# Nanobody mutations against archease from Sulfolobales

This site on the Sulfolobales protein archease posed a mixed chemical problem: aromatic and aliphatic side chains lay among acids and arginines. A binder had to cover the greasy parts without burying charges that had no partner.

Target sequence: MKFEFFDHTADIGVRAFGRTLEEAFENAALAVFEIMTDTSKIEPKREISIEVDGYDLENLLYRWIESLIVYYDTELLIFNQFKVKINGLHLTAKVYGEKFDESRHERRTVVKAMTYHEMSIKENSEVEITFVVDI

Starting nanobody: QVQLQESGGGLVQAGGSLRLSCAASGRIPEGYTMGWFRQAPGTEREFVAAIGLYRGRTYYADSVKGRFTISIDKAKNTVYLQMNSLKPEDTAVYYCAAGVGVYSVSSYFYWGQGTQVTVSS

Backbone model:
Amino acid sequence: MKFEFFDHTADIGVRAFGRTLEEAFENAALAVFEIMTDTSKIEPKREISIEVDGYDLENLLYRWIESLIVYYDTELLIFNQFKVKINGLHLTAKVYGEKFDESRHERRTVVKAMTYHEMSIKENSEVEITFVVDI
Amino acid sequence: QVQLQESGGGLVQAGGSLRLSCAASGRIPEGYTMGWFRQAPGTEREFVAAIGLYRGRTYYADSVKGRFTISIDKAKNTVYLQMNSLKPEDTAVYYCAAGVGVYSVSSYFYWGQGTQVTVSS
């Protein structure tokens, strides 16, 4: 788990890291679900394919995270494995998890929305992603 | 199951020092934050200091900045709070915690039982 948390008013900020942009996007997604539940208790038994396009890299990140939040909002799906491929501004992914089950999964904080607040993507020797989610 | 156990509390004269320890049993995920909170009678639990486990980034309440230092020994799975220049206002039960935020009590999911620190005039 290559990420850390910081506070932002009443919301939660994520700082995610990776050796590649793809790994950083994967760790950003994992951090979002760690806010909501203990991801070590998720059984990665359902596979969902995701495909998004962005008009820039920040928008690609926004659409990536928002698509996962939408799956939680509409189907109660929670994920703990992410296999991301990025070609330019086109992202495809396979994500793995299961439906939230109150008898097995801890209910922490609901992530209501992805935002552009504090968003930063730095592609140095290590990729660093910063963003804020509304809770 | 993660369990947190504080130690090192006690009675100390104003201007003195104490070092609190928080030993974790079990593995705390590398992306988590470990922190210290304190509570005096009749008050809410307040943030003191925190350290991010991935990069070691530290955070301090304004009231303790420059006097308290948080650190971690990853080999011993233990977080420390070095408290220098103690004041009577620092008197409280000190709690160790682990979670996904920094300043908010509600962002911490694992808590120790607390250790009393009493600073006499």

Numbering is sequential along each chain, not by an antibody scheme. All structures were computed, and each effect came from comparing predicted interfaces rather than from measurement. Every trial modified the template, meaning the best design so far.

## Trial 1: R57D and V100L

Under R57D and V100L, predicted affinity dropped. The nanobody's R57, in CDR2, had formed a salt bridge with target E4, though close to target R15, while V100 in CDR3 had rested on target F5. Aspartate may have traded repulsion from R15 for repulsion from E4, but no reliable pose emerged to show it.

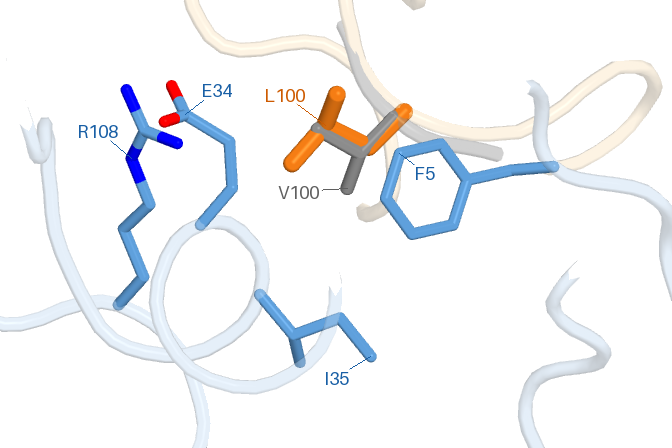
V100L near target F5, E34, I35 and R108, with the old side chain gray, the new one orange and target residues blue. The close-ups each come from a single predicted structure, whose polar contacts are dashed; the description keeps to bonds found in a majority of the models.

## Trial 2: G31P and Y32V

The G31P/Y32V variant was predicted to bind less tightly than the template. In CDR1, G31 had grazed target M1 and F3 through F5, and Y32 had hydrogen-bonded to target E34 and R108. Valine could not make those side-chain bonds, and proline restricts the backbone. The variant's placement was uncertain.

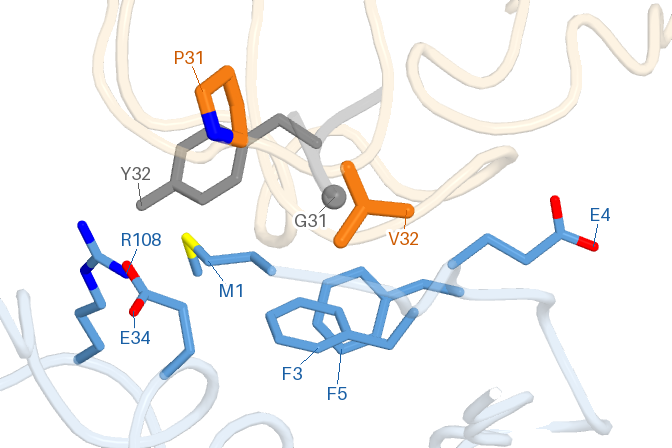
G31P and Y32V laid onto the template's pose, near target F5, E34 and R108.

## Trial 3: G31Y and Y54F

With G31Y and Y54F, the modelled complex seemed more loosely bound, and its geometry was unresolved. CDR2's Y54 had lain against target K2 and F17. Phenylalanine kept that ring but lost the hydroxyl, while tyrosine at 31 may have crowded a spot where glycine already touched the target.

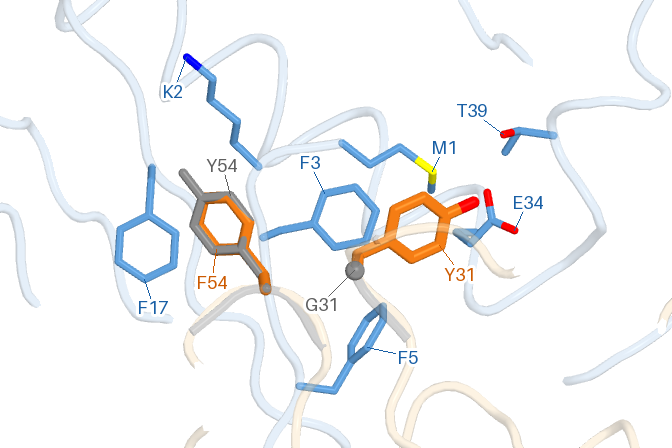
G31Y and Y54F laid onto the template's pose, near target M1, K2, F5 and F17.

## Trial 4: Y32W and R57Q

Carrying Y32W and R57Q, the predicted complex appeared less stable than the template. Tryptophan replaced the hydroxyl-bearing ring beside target E34 and R108 with a larger one, and glutamine removed the charge paired with target E4. Without a trustworthy pose, either could have been responsible.

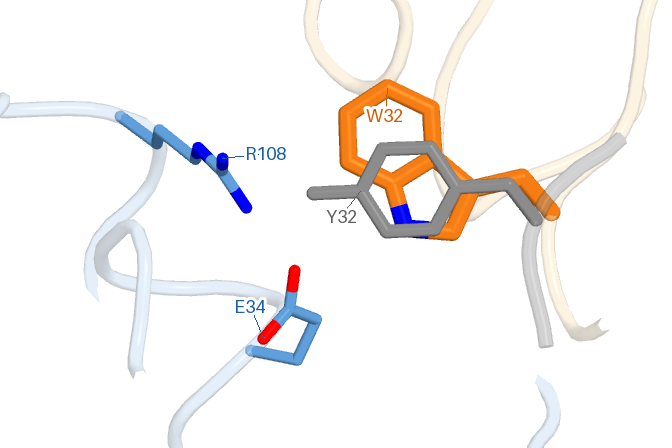
Y32W beside target E34 and R108.

## Trial 5: V102I and S104R

Under V102I and S104R, both in CDR3, predicted affinity rose sharply. S104 had only brushed target D7. Arginine formed a salt bridge with it, hydrogen-bonded to the backbone of target T9 and D11, and lay against A10. I102 kept valine's backbone hydrogen bond to D7 and added packing there.

Arginine's long, positive side chain can serve an acid and backbone carbonyls at once, which plausibly explained much of the gain, although neither mutation was tested separately. This variant became the template.

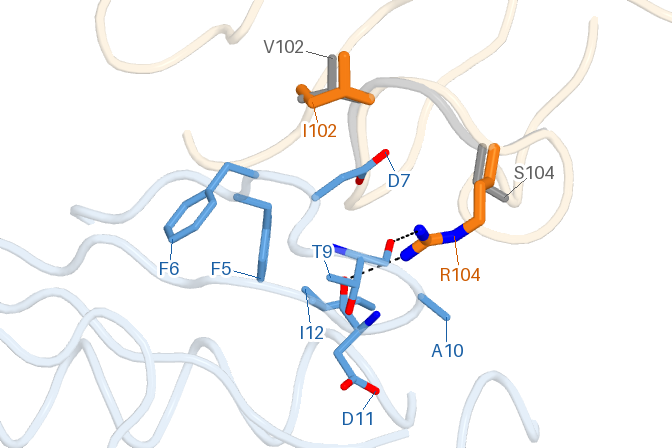
V102I and S104R near target D7, T9, A10 and D11.

## Trial 6: R57Y and F109W

The R57Y/F109W variant was expected to bind far less tightly than the template and could not be placed reliably. Tyrosine, like aspartate and glutamine before it, gave up the positive charge facing target E4. CDR3's F109 had leaned on target R108, where tryptophan may have been too bulky.

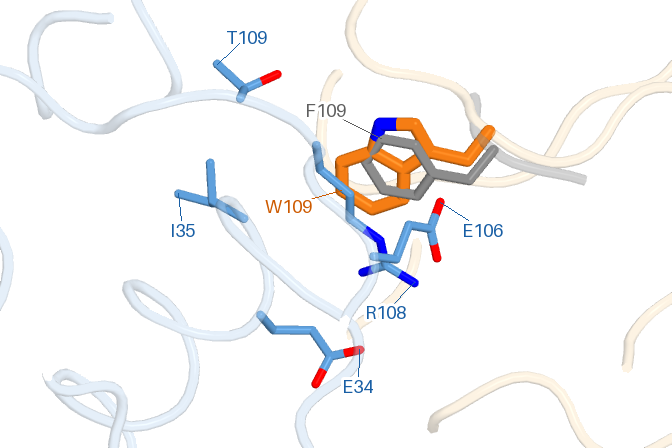
F109W near target E106, R108 and T109.

## Trial 7: V100F and I102F

With V100F and I102F, the computed complex seemed much more loosely bound. The template's V100 had contacted target F5 and I35, and I102 had sat against target D7. Two aromatic rings may have overfilled these spaces, though no dependable pose confirmed that.

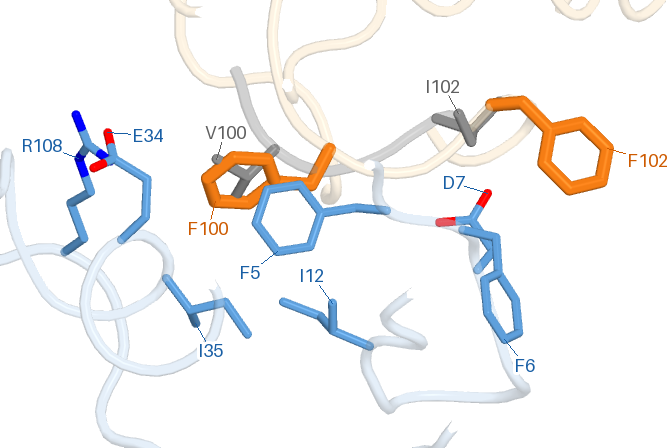
V100F and I102F near target F5, F6, D7 and I35.

## Trial 8: V100R and F109I

Carrying V100R and F109I, the modelled complex appeared far less stable, with no clear binding arrangement. Arginine brought a charge to the position facing hydrophobic target F5 and I35, and isoleucine removed the flat ring against target R108. Both were plausible costs.

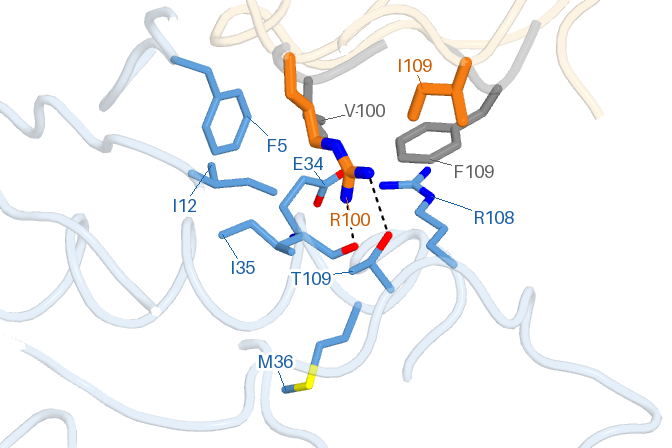
V100R and F109I near target F5, I35 and R108.

## Trial 9: Y32N and Y103D

Under Y32N and Y103D, predicted affinity fell steeply, and the pose became uncertain. Asparagine was probably too short to replace Y32 against target E34 and R108. CDR3's Y103 had packed against target D7 and bonded to it through the backbone, so aspartate risked putting two acids together.

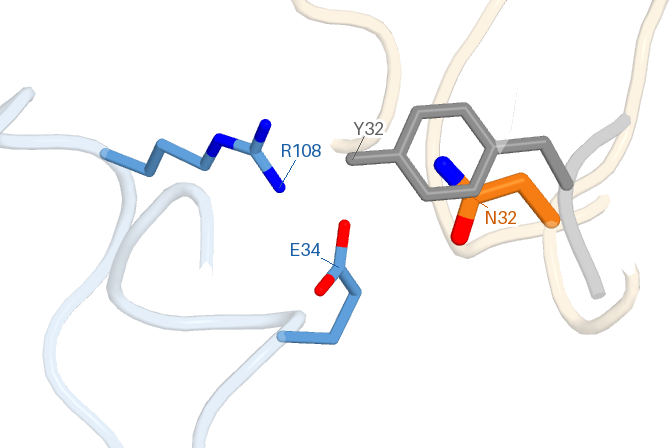
Y32N beside target E34 and R108.

## Trial 10: Y54K and R104F

The Y54K/R104F variant was predicted to bind much more weakly and had no convincing pose. Phenylalanine could supply neither R104's salt bridge to target D7 nor its hydrogen bonds to T9 and D11. Lysine at 54 removed the ring against target F17 and may have repelled target K2.

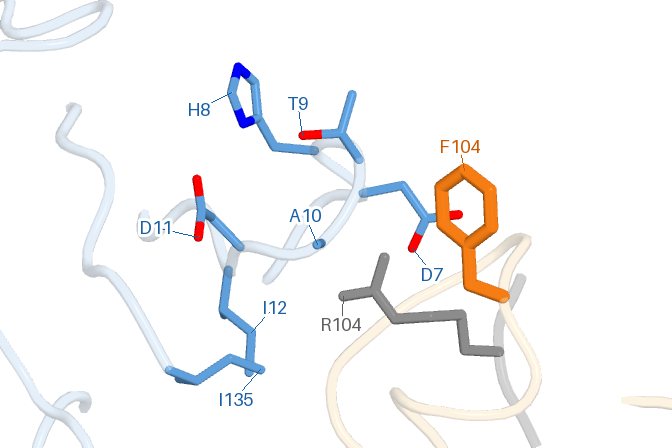
R104F near target D7, T9, A10 and D11.

## Trial 11: R55K and G101K

With R55K and G101K, the predicted complex seemed far looser. CDR2's R55 had lain on target F17 and paired with E126 and E128. Lysine kept the charge but lacked arginine's flat tip. At 101 in CDR3, it added bulk where glycine had skimmed target D7. The poorly defined pose left the cause open.

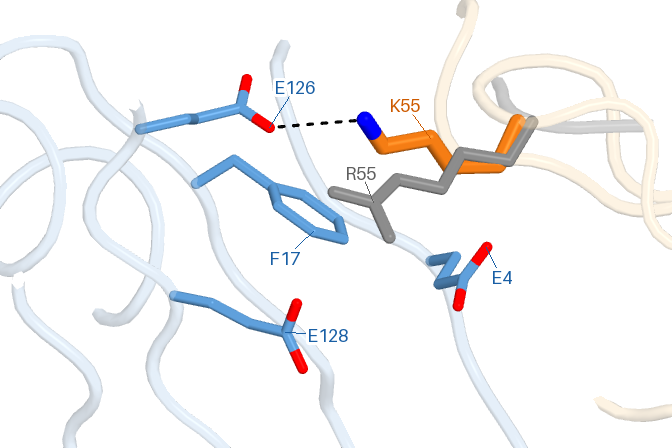
R55K near target F17, E126 and E128.

## Trial 12: Y32F and V100I

Carrying Y32F and V100I, the modelled complex appeared more stable than the template. F32 lost tyrosine's hydrogen bonds but packed against target F5, E34 and R108. I100 kept the contacts with target F5 and I35 and reached I12. Elsewhere, the nanobody's R27 gained salt bridges to target E34 and D38 and contact with M1, while P29 left M1, and I102 and Y103 lost packing on D7.

Y32's hydroxyl was therefore dispensable in this pair. Isoleucine perhaps suited 100 because it extended valine while keeping the beta branch that leucine, phenylalanine and arginine lacked. Neither mutation could be credited alone, and both entered the template.

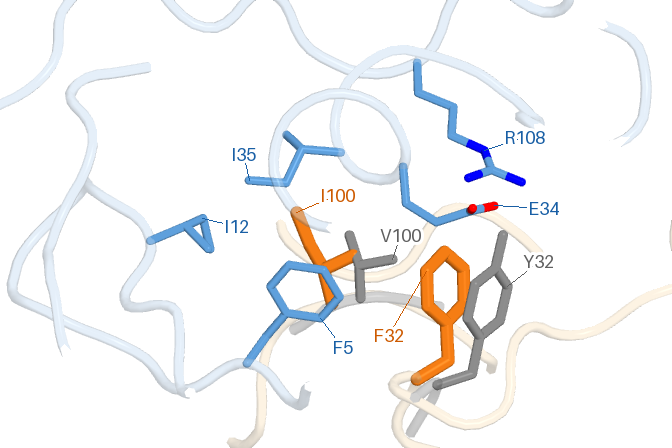
Y32F and V100I near target F5, I12, E34, I35 and R108.

## Trial 13: G31N and R55V

Under G31N and R55V, predicted affinity dropped steeply, and no credible pose remained. In this template, R55 had paired with target E4 and lain on F17, near R15. Valine lacked its charge and reach. Asparagine, like proline and tyrosine, may have fitted poorly where G31 skirted the target's F3 to F5 strand.

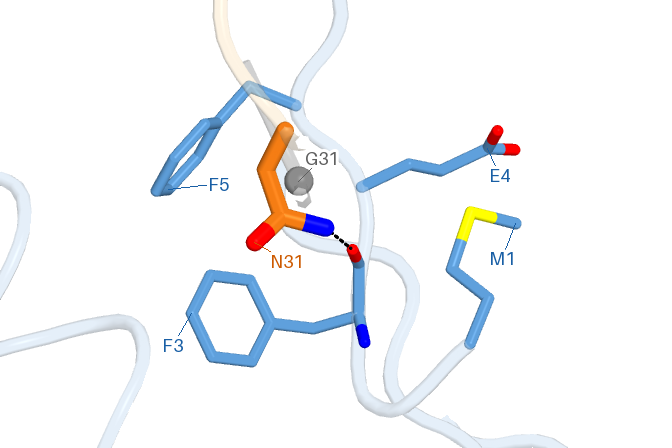
G31N beside target M1, F3, E4 and F5.

## Trial 14: Y103R and S107V

The Y103R/S107V variant was expected to bind about as tightly as the template, which was kept. R103 preserved the hydrogen bond to target D7, consistent with that bond using the backbone. In CDR3, V107 packed against target I12, which serine had only grazed, but R104 lost packing on D7. These changes may have offset each other.

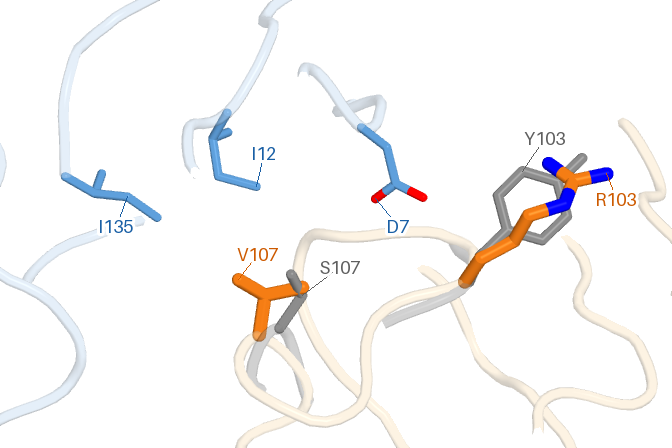
Y103R and S107V near target D7, I12 and I135.

## Trial 15: P29E and F32H

With P29E and F32H, the computed complex seemed much more loosely bound. CDR1's P29 had rested on target E34, whereas glutamate touched M1 and sat near E34 and D38, probably repelling both. H32 hydrogen-bonded to E34 but lost phenylalanine's packing. The nanobody's R27 also lost its salt bridge to E34 and its contacts with M1 and S40, while R55 gained a bridge to target E126.

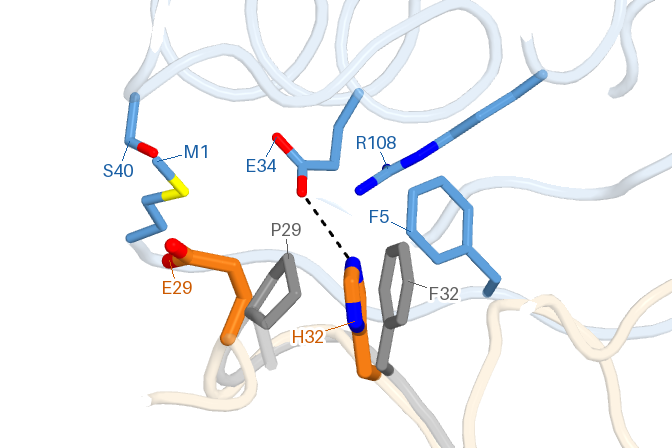
P29E and F32H near target M1, F5, E34 and R108.

## What the predictions favored

The best design came from trial 12 and carried Y32F, V100I, V102I and S104R. Its interface was confidently modelled, and it was predicted to bind far better than the starting nanobody.

Final sequence: QVQLQESGGGLVQAGGSLRLSCAASGRIPEGFTMGWFRQAPGTEREFVAAIGLYRGRTYYADSVKGRFTISIDKAKNTVYLQMNSLKPEDTAVYYCAAGIGIYRVSSYFYWGQGTQVTVSS

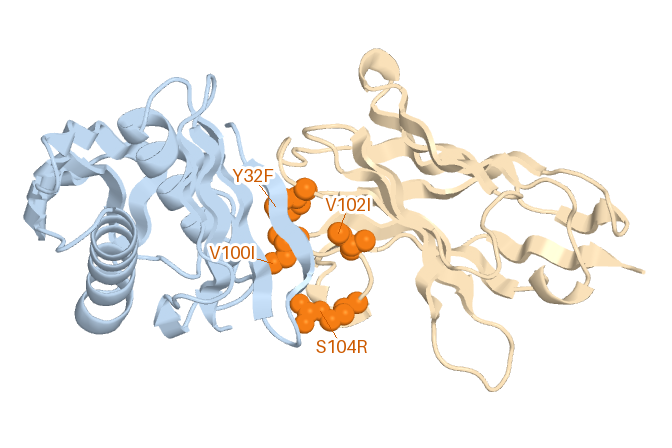
The final complex, with the target pale blue, the nanobody pale orange and the mutated side chains as orange spheres.

The predictions favored moderately sized hydrophobic residues around target F5: phenylalanine at binder position 32 and isoleucine at 100, the latter also reaching target I12 and I35. Around target D7, they favored isoleucine at 102, backbone hydrogen bonds from 102 and 103, and arginine at 104, which also engaged the backbone from T9 to D11.

The binder's R27 and R55 paired with target acids, Y54 covered target F17, and F109 and Y110 met target R108. Every variant that replaced G31, Y54, R55, R57, G101 or F109 fared worse, as did those with large side chains at 100 or an acid at 29 or 103. Because mutations always came in pairs, these were reasons for caution rather than verdicts on single residues.